Biochemist: The target is a bacterial DUF6972 domain-containing protein, possibly just one domain of it. The site spans its N-terminal loop and a patch of strands with their adjoining loops.

Target sequence: MSGISRQITLDYRHVAKHLQDTPQMQRLLNRGIAAHVFKDEATMNRVAQAIIENGEFTGIIREYERYGMFFDEPVGYRISPDGSRIPLYYGEIKVNAHDQYHVIPRTRPSEE

Starting nanobody: DVQLQASGGGSVQAGGSLRLSCVASQNILSFYYMGWYRQVPGSQRERVALIWEDKTLYAGSVEGRFTISRDNAKNSIYLQMNNLKPEDSAVYYCRATSRDSYWGQGTQVTVSS

Predicted starting complex, target first:
Amino acid sequence: MSGISRQITLDYRHVAKHLQDTPQMQRLLNRGIAAHVFKDEATMNRVAQAIIENGEFTGIIREYERYGMFFDEPVGYRISPDGSRIPLYYGEIKVNAHDQYHVIPRTRPSEE
Amino acid sequence: DVQLQASGGGSVQAGGSLRLSCVASQNILSFYYMGWYRQVPGSQRERVALIWEDKTLYAGSVEGRFTISRDNAKNSIYLQMNNLKPEDSAVYYCRATSRDSYWGQGTQVTVSS
Repeated sequence: MSGISRQITLDYRHVAKHLQDTPQMQRLLNRGIAAHVFKDEATMNRVAQAIIENGEFTGIIREYERYGMFFDEPVGYRISPDGSRIPLYYGEIKVNAHDQYHVIPRTRPSEE
Repeated sequence: DVQLQASGGGSVQAGGSLRLSCVASQNILSFYYMGWYRQVPGSQRERVALIWEDKTLYAGSVEGRFTISRDNAKNSIYLQMNNLKPEDSAVYYCRATSRDSYWGQGTQVTVSS
């Protein structure tokens, strides 16, 4: 069981905080919060399309349907306020109750 | 080409109970999840309850009063609605989601004061 064929629309409100070197990413770091960011927007778009085509449904957490898959190379990084980085190999699409989605790089599927 | 048949709506007094049923035309284990939604005229459909695997999710307004369940042998889900209130009055829709999403015909629930 994989993928999403129904119409879903990108929720643009969540894009900038998941891209490197945006003001939104910097605001998270300045507040002591680690940022989960894609390498760039092209990677974000490629990861989202791969999940739409072949991502596994992993459940519903905090009102969002979750779909994801592992990639063979890093798709992004978790950047800590101290500047350290950890490569991220999992992409996750979150779909809200209105069929709007955004995509986040992660280490593994979300848990409760 | 999935068909969902919802039934069990009707009129009740506040404090009463109703049980909705939804029968799917295929094995319900093949869906990511199923659930119940409701809509009053002039508003968007709102999510009421979802079920997938051994897990459930409820809207805050119905938690403790409504219970979603399923019977895999009958390809059915149910919504037990207890302690009904006038604000629960709506058309209720069954949904099943896999790669695509499918909706049943609505069933009217009317709760009088």

Structural biologist: All structures and outcomes here are computed, with nothing measured in a lab. Numbering runs sequentially along each chain, rather than by an antibody scheme.

Biochemist: Consider Y32F/L57D. Does it raise, lower, or preserve binding?

Structural biologist: In CDR1, binder Tyr32 rests against target Met1, Phe57 and Tyr67 and hydrogen-bonds to the Ser2 and Gly3 backbone. In CDR2, Leu57 touches target Glu63. The pair lowers predicted binding sharply. Phe32 keeps only the aromatic contacts, Asp57 disengages, and framework Arg47 loses its salt bridge to target Glu63, although framework Gln44 reaches target His98. The missing hydroxyl or repulsion between the acids could be responsible.

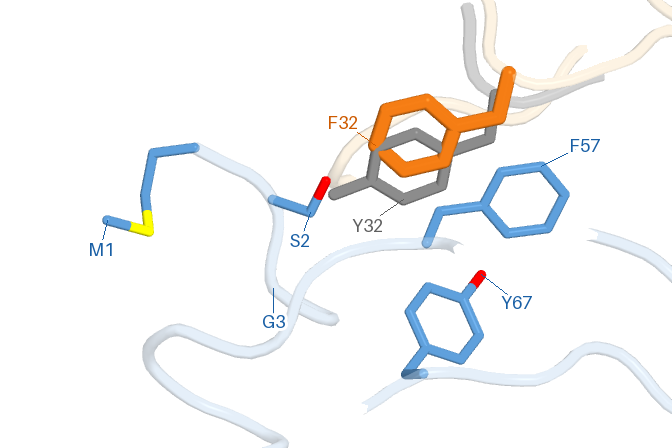
Y32F beside target Met1, Ser2, Gly3, Phe57 and Tyr67, with the old side chain gray, the new one orange and target residues blue. In every panel, a dashed line is a polar contact in that particular model; the text goes by what most predictions agree on, which may be fewer bonds.

Biochemist: I'm thinking about F31W/R99Y. Worth it?

Structural biologist: CDR1's Phe31 grazes target Met1, while CDR3's Arg99 lies along target Ser2 and Gly3 and hydrogen-bonds to Ser2, Ser5, Arg6 and Glu53. Probably not; binding is predicted to fall steeply. No reliable pose emerges, perhaps because that network is disrupted.

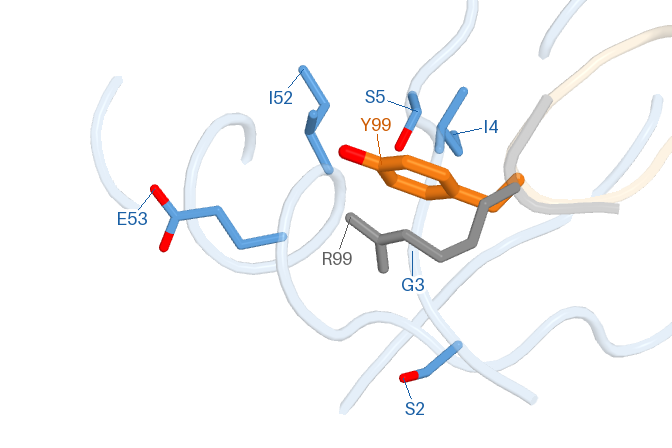
R99Y overlaid on the earlier pose, near target Ser2 to Ser5 and Glu53.

Biochemist: Is binding better after R99D alone, or not?

Structural biologist: This replaces the same binder arginine on the target's N-terminal loop. It's predicted to be far worse, with no dependable placement. A short acid probably suits neither the backbone carbonyls there nor nearby target Glu53.

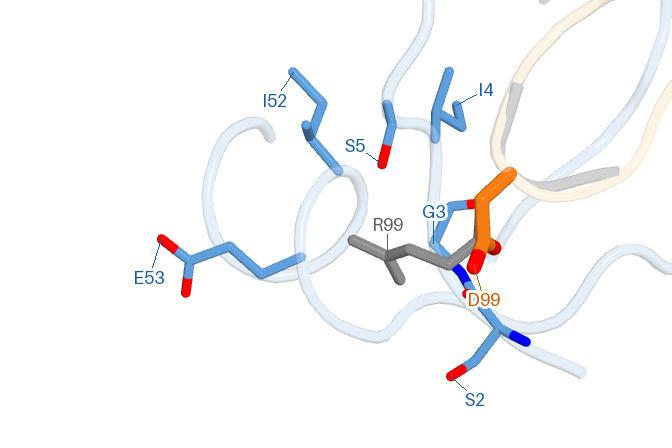
R99D overlaid on the earlier pose, near target Ser2 to Ser5 and Glu53.

Biochemist: Take T97Q/D100N. Does binding rise, fall, or hold?

Structural biologist: Both CDR3 residues brush target Arg6, and Asp100 also brushes target Ser5. Predicted binding falls. Gln97 gains packing and a hydrogen bond with target Arg6, but binder Arg99 loses its backbone bond to that residue, and binder Arg95 its salt bridge to target Asp99. The trade seems unfavorable.

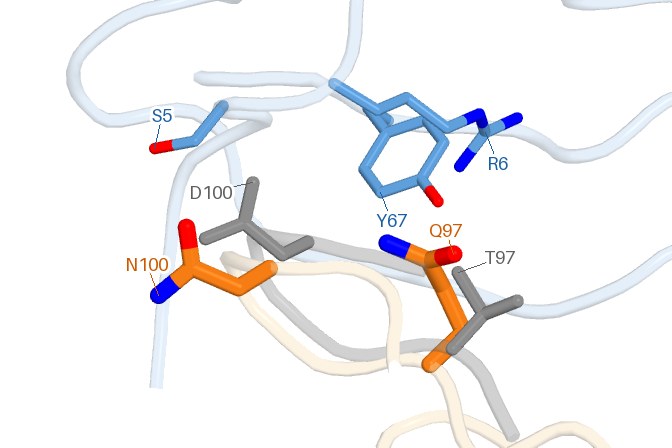
T97Q/D100N with target Ser5, Arg6 and Tyr67.

Biochemist: Would Y33I/R99W be worth making?

Structural biologist: CDR1's Tyr33 sits against target Phe57, Ile60 and Glu65, hydrogen-bonding to the last, and binder Arg99 holds the N-terminal loop. Probably not; a large drop in binding is predicted. The pose becomes uncertain, plausibly because two polar attachments go at once.

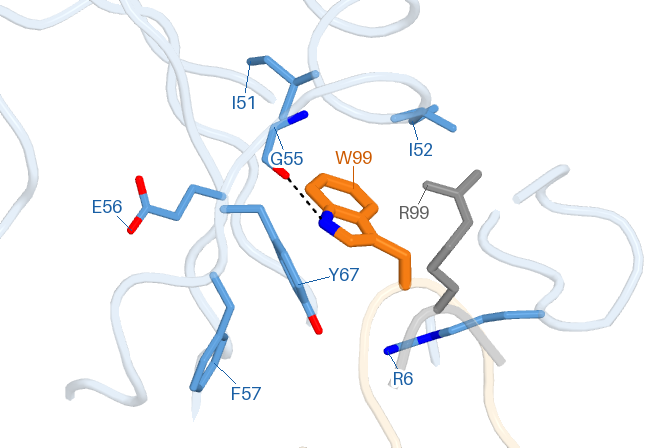
R99W with target residues including Arg6, Ile52, Phe57 and Tyr67.

Biochemist: Does L29I leave binding better, or not?

Structural biologist: CDR1's Leu29 only skims target Met1. Better, yes, in the prediction, so this becomes the running best. Ile29 makes no lasting target contact, while binder Ser101 now meets target Arg6. The branched side chain may adjust the loops indirectly, but its own contacts don't explain the gain.

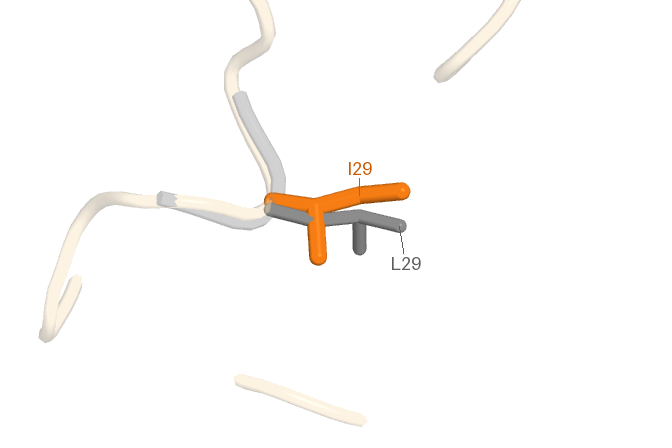
L29I, with no target residue close enough to draw.

Biochemist: With Ile29 carried forward, consider W52L/S98H. Does it raise, lower, or preserve binding?

Structural biologist: CDR2's Trp52 leans on target Ile60, and CDR3's Ser98 has no steady partner. It greatly lowers modelled binding, leaving no trustworthy pose. Leucine may cover the surface less well, or histidine may disturb CDR3.

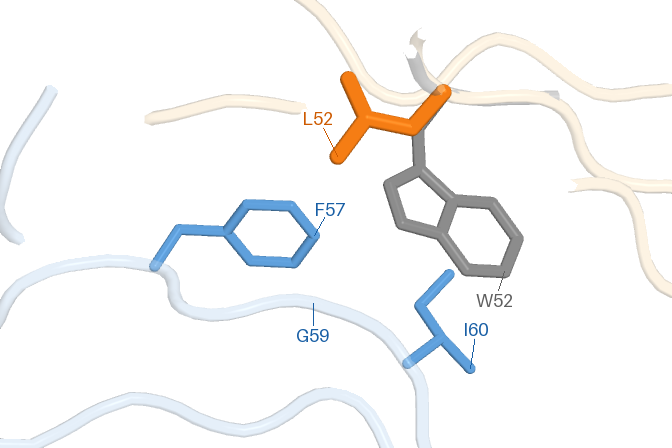
W52L overlaid on the earlier pose, with target Phe57, Gly59 and Ile60.

Biochemist: What about W52V/S101Y? Worth it?

Structural biologist: Binder Trp52 covers target Ile60, and CDR3's Ser101 touches target Arg6. Probably not; binding is expected to fall a long way. The placement is unreliable, so I can only suggest that valine is too small or tyrosine too bulky.

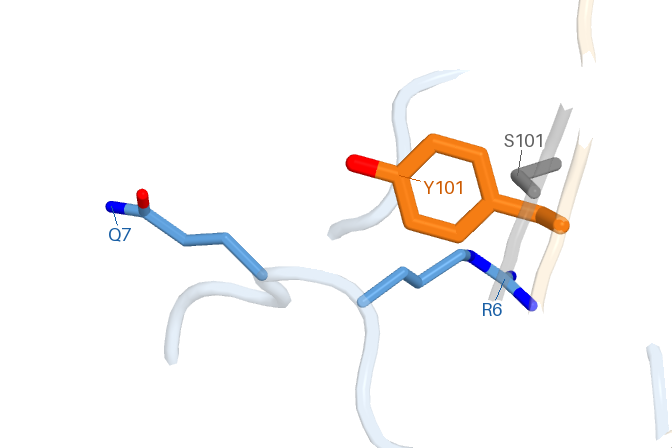
S101Y overlaid on the earlier pose, with target Arg6 and Gln7.

Biochemist: Is binding better after L57I/R95G?

Structural biologist: Binder Leu57 contacts target Glu63. CDR3's Arg95 pairs with target Asp99 but also sits near the target's positive Arg6. No, it's predicted to be much worse, without a settled pose. Losing the salt bridge may outweigh any relief from repulsion, though isoleucine could contribute.

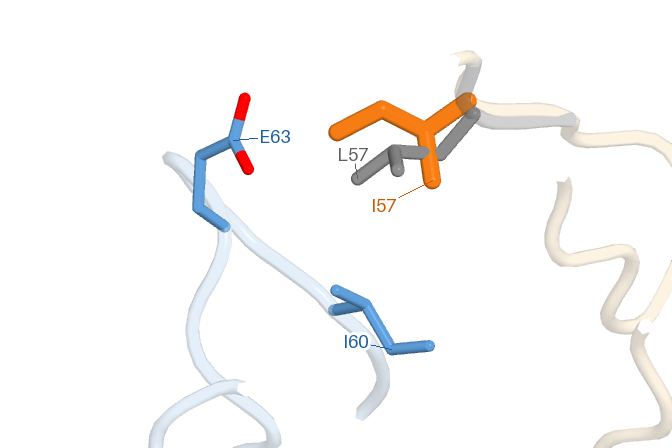
L57I overlaid on the earlier pose, with target Ile60 and Glu63.

Biochemist: Consider S98F/S101K. Does binding go up, go down, or stay put?

Structural biologist: Binder Ser98 has no regular contact, while Ser101 adjoins target Arg6. Computed binding goes down heavily, and no convincing arrangement appears. Lysine could repel that arginine, and phenylalanine could crowd the loop.

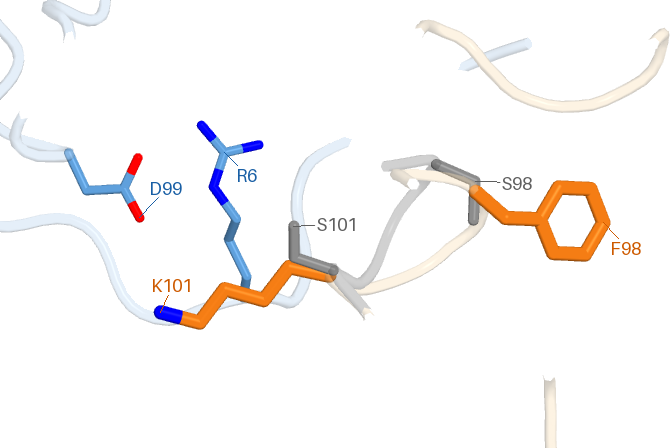
S98F/S101K overlaid on the earlier pose, with target Arg6 and Asp99.

Biochemist: I'm thinking about Y32R/W52Y. Is it worthwhile?

Structural biologist: Binder Tyr32 touches target Met1, Phe57 and Tyr67 and bonds to the Gly3 backbone, while binder Trp52 meets target Ile60. Probably, yes. A gain in binding is predicted, and both changes join the running best. Arg32 keeps those contacts except Met1, and Tyr52 spreads across target Phe57, Gly59 and Ile60. Binder Tyr33 leaves target Phe57, and binder Arg99 loses its backbone bond to target Arg6. A cation against aromatic rings may be favorable, but neither change is isolated.

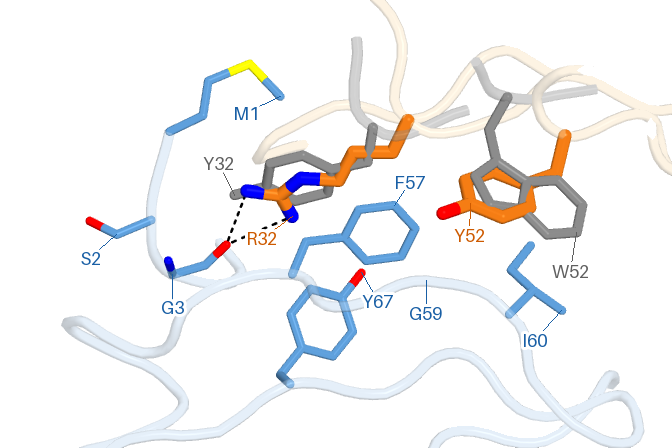
Y32R/W52Y with target residues including Gly3, Phe57, Gly59, Ile60 and Tyr67.

Biochemist: From there, is binding better after Y52W/R99K, or not?

Structural biologist: Binder Tyr52 covers target Phe57, Gly59 and Ile60, and binder Arg99 engages target Ser2, Gly3, Ser5 and Glu53. Better, yes, by prediction, making this the running best. The restored Trp52 touches only target Ile60. Lys99 lies along target Ser2 through Ser5, keeping the backbone bond to Ser5, and binder Gln44 meets target His98. Lysine may fit that loop better, although the two changes can't be separated.

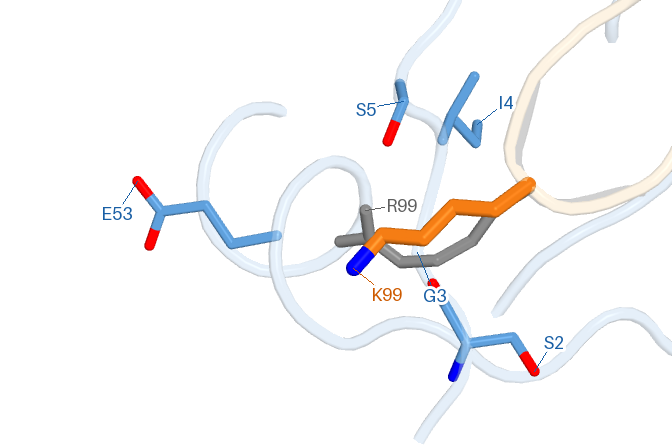
R99K with target Ser2, Gly3, Ile4, Ser5 and Glu53.

Biochemist: Take R32V/R95W. Does it raise, lower, or preserve binding?

Structural biologist: Binder Arg32 lies against target Phe57 and Tyr67, hydrogen-bonding to Gly3 and now Tyr67, while binder Arg95 pairs with target Asp99. It lowers predicted binding severely, with no credible pose. Presumably neither replacement can supply those polar interactions.

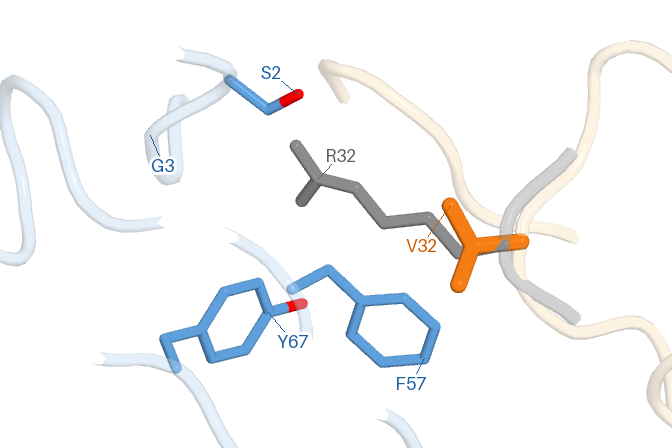
R32V overlaid on the earlier pose, with target Ser2, Gly3, Phe57 and Tyr67.

Biochemist: Is W52S/L57N worth a try?

Structural biologist: These CDR2 residues rest on target Ile60 and Glu63, respectively. Probably not; predicted binding drops markedly. The pose is doubtful, but small polar side chains likely give up useful nonpolar packing.

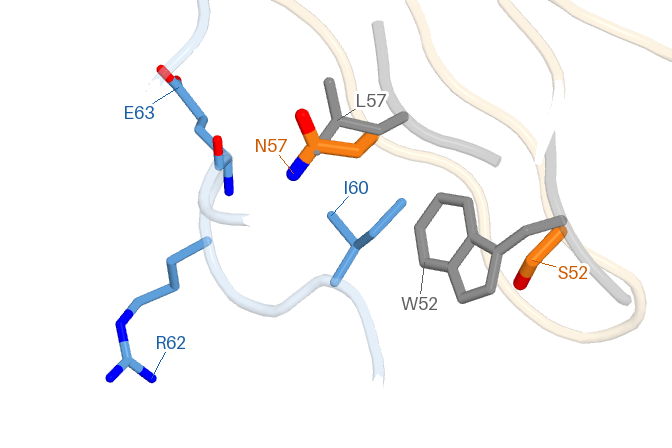
W52S/L57N with target Ile60, Arg62 and Glu63.

Biochemist: Does S101D make binding better, or not?

Structural biologist: Binder Ser101 sits against target Arg6. It's predicted to be far worse. Asp101 still touches that arginine but lies near target Asp99, suggesting repulsion. The binder also loses Arg32's hydrogen bond to target Tyr67, Gln44's contact with target His98 and Lys99's with target Ile4.

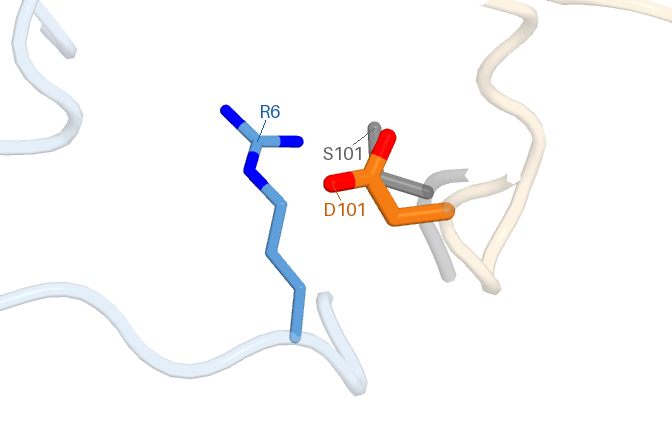
S101D beside target Arg6.

Biochemist: Consider Y33H/K99T. Does binding rise, fall, or hold?

Structural biologist: Binder Tyr33 touches target Ile60 and hydrogen-bonds to Glu65, and binder Lys99 follows target Ser2 through Ser5. Modelled binding falls. His33 keeps tyrosine's contacts and adds target Phe57. Thr99 makes backbone bonds with target Ser5 and Arg6, but its packing shifts to Met1, and binder Arg32 loses its bond to target Tyr67. Threonine may be too short to line the loop, though histidine could share the blame.

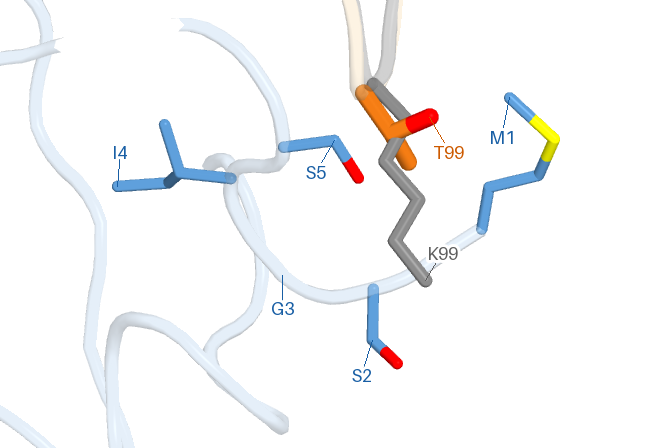
K99T with target Met1 through Ser5.

Biochemist: Which design comes out best overall?

Structural biologist: The one carrying L29I/Y32R/R99K, with Trp52 as at the start. Its predicted binding is far better than the starting nanobody's, and its interface is modelled confidently.

Final sequence: DVQLQASGGGSVQAGGSLRLSCVASQNIISFRYMGWYRQVPGSQRERVALIWEDKTLYAGSVEGRFTISRDNAKNSIYLQMNNLKPEDSAVYYCRATSKDSYWGQGTQVTVSS

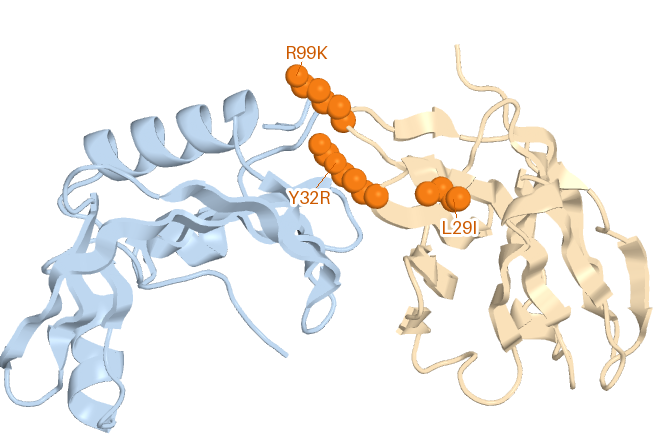
The final complex, with the target pale blue, the binder pale orange and side chains that differ from the start as orange spheres.

Biochemist: So what does this target want from a binder?

Structural biologist: The predictions favor long, positive side chains at two binder positions: Arg32 against target Phe57, Tyr67 and Gly3, and Lys99 along the target's N-terminal loop. They favor binder aromatics at 33 and 52 over target Ile60, with Tyr33 bonding to target Glu65. The best model also keeps binder Arg95 paired with target Asp99, binder Arg47 and Leu57 at target Glu63, a small neutral Ser101, and Ile29 just off the interface.

In the binder, they argue most clearly against aspartate at 99 or 101. Aromatics or threonine at 99, bulk at 98 or 101, a nonaromatic 52, and replacing Leu57 or Arg95 also look unfavorable, though that evidence comes only from paired changes.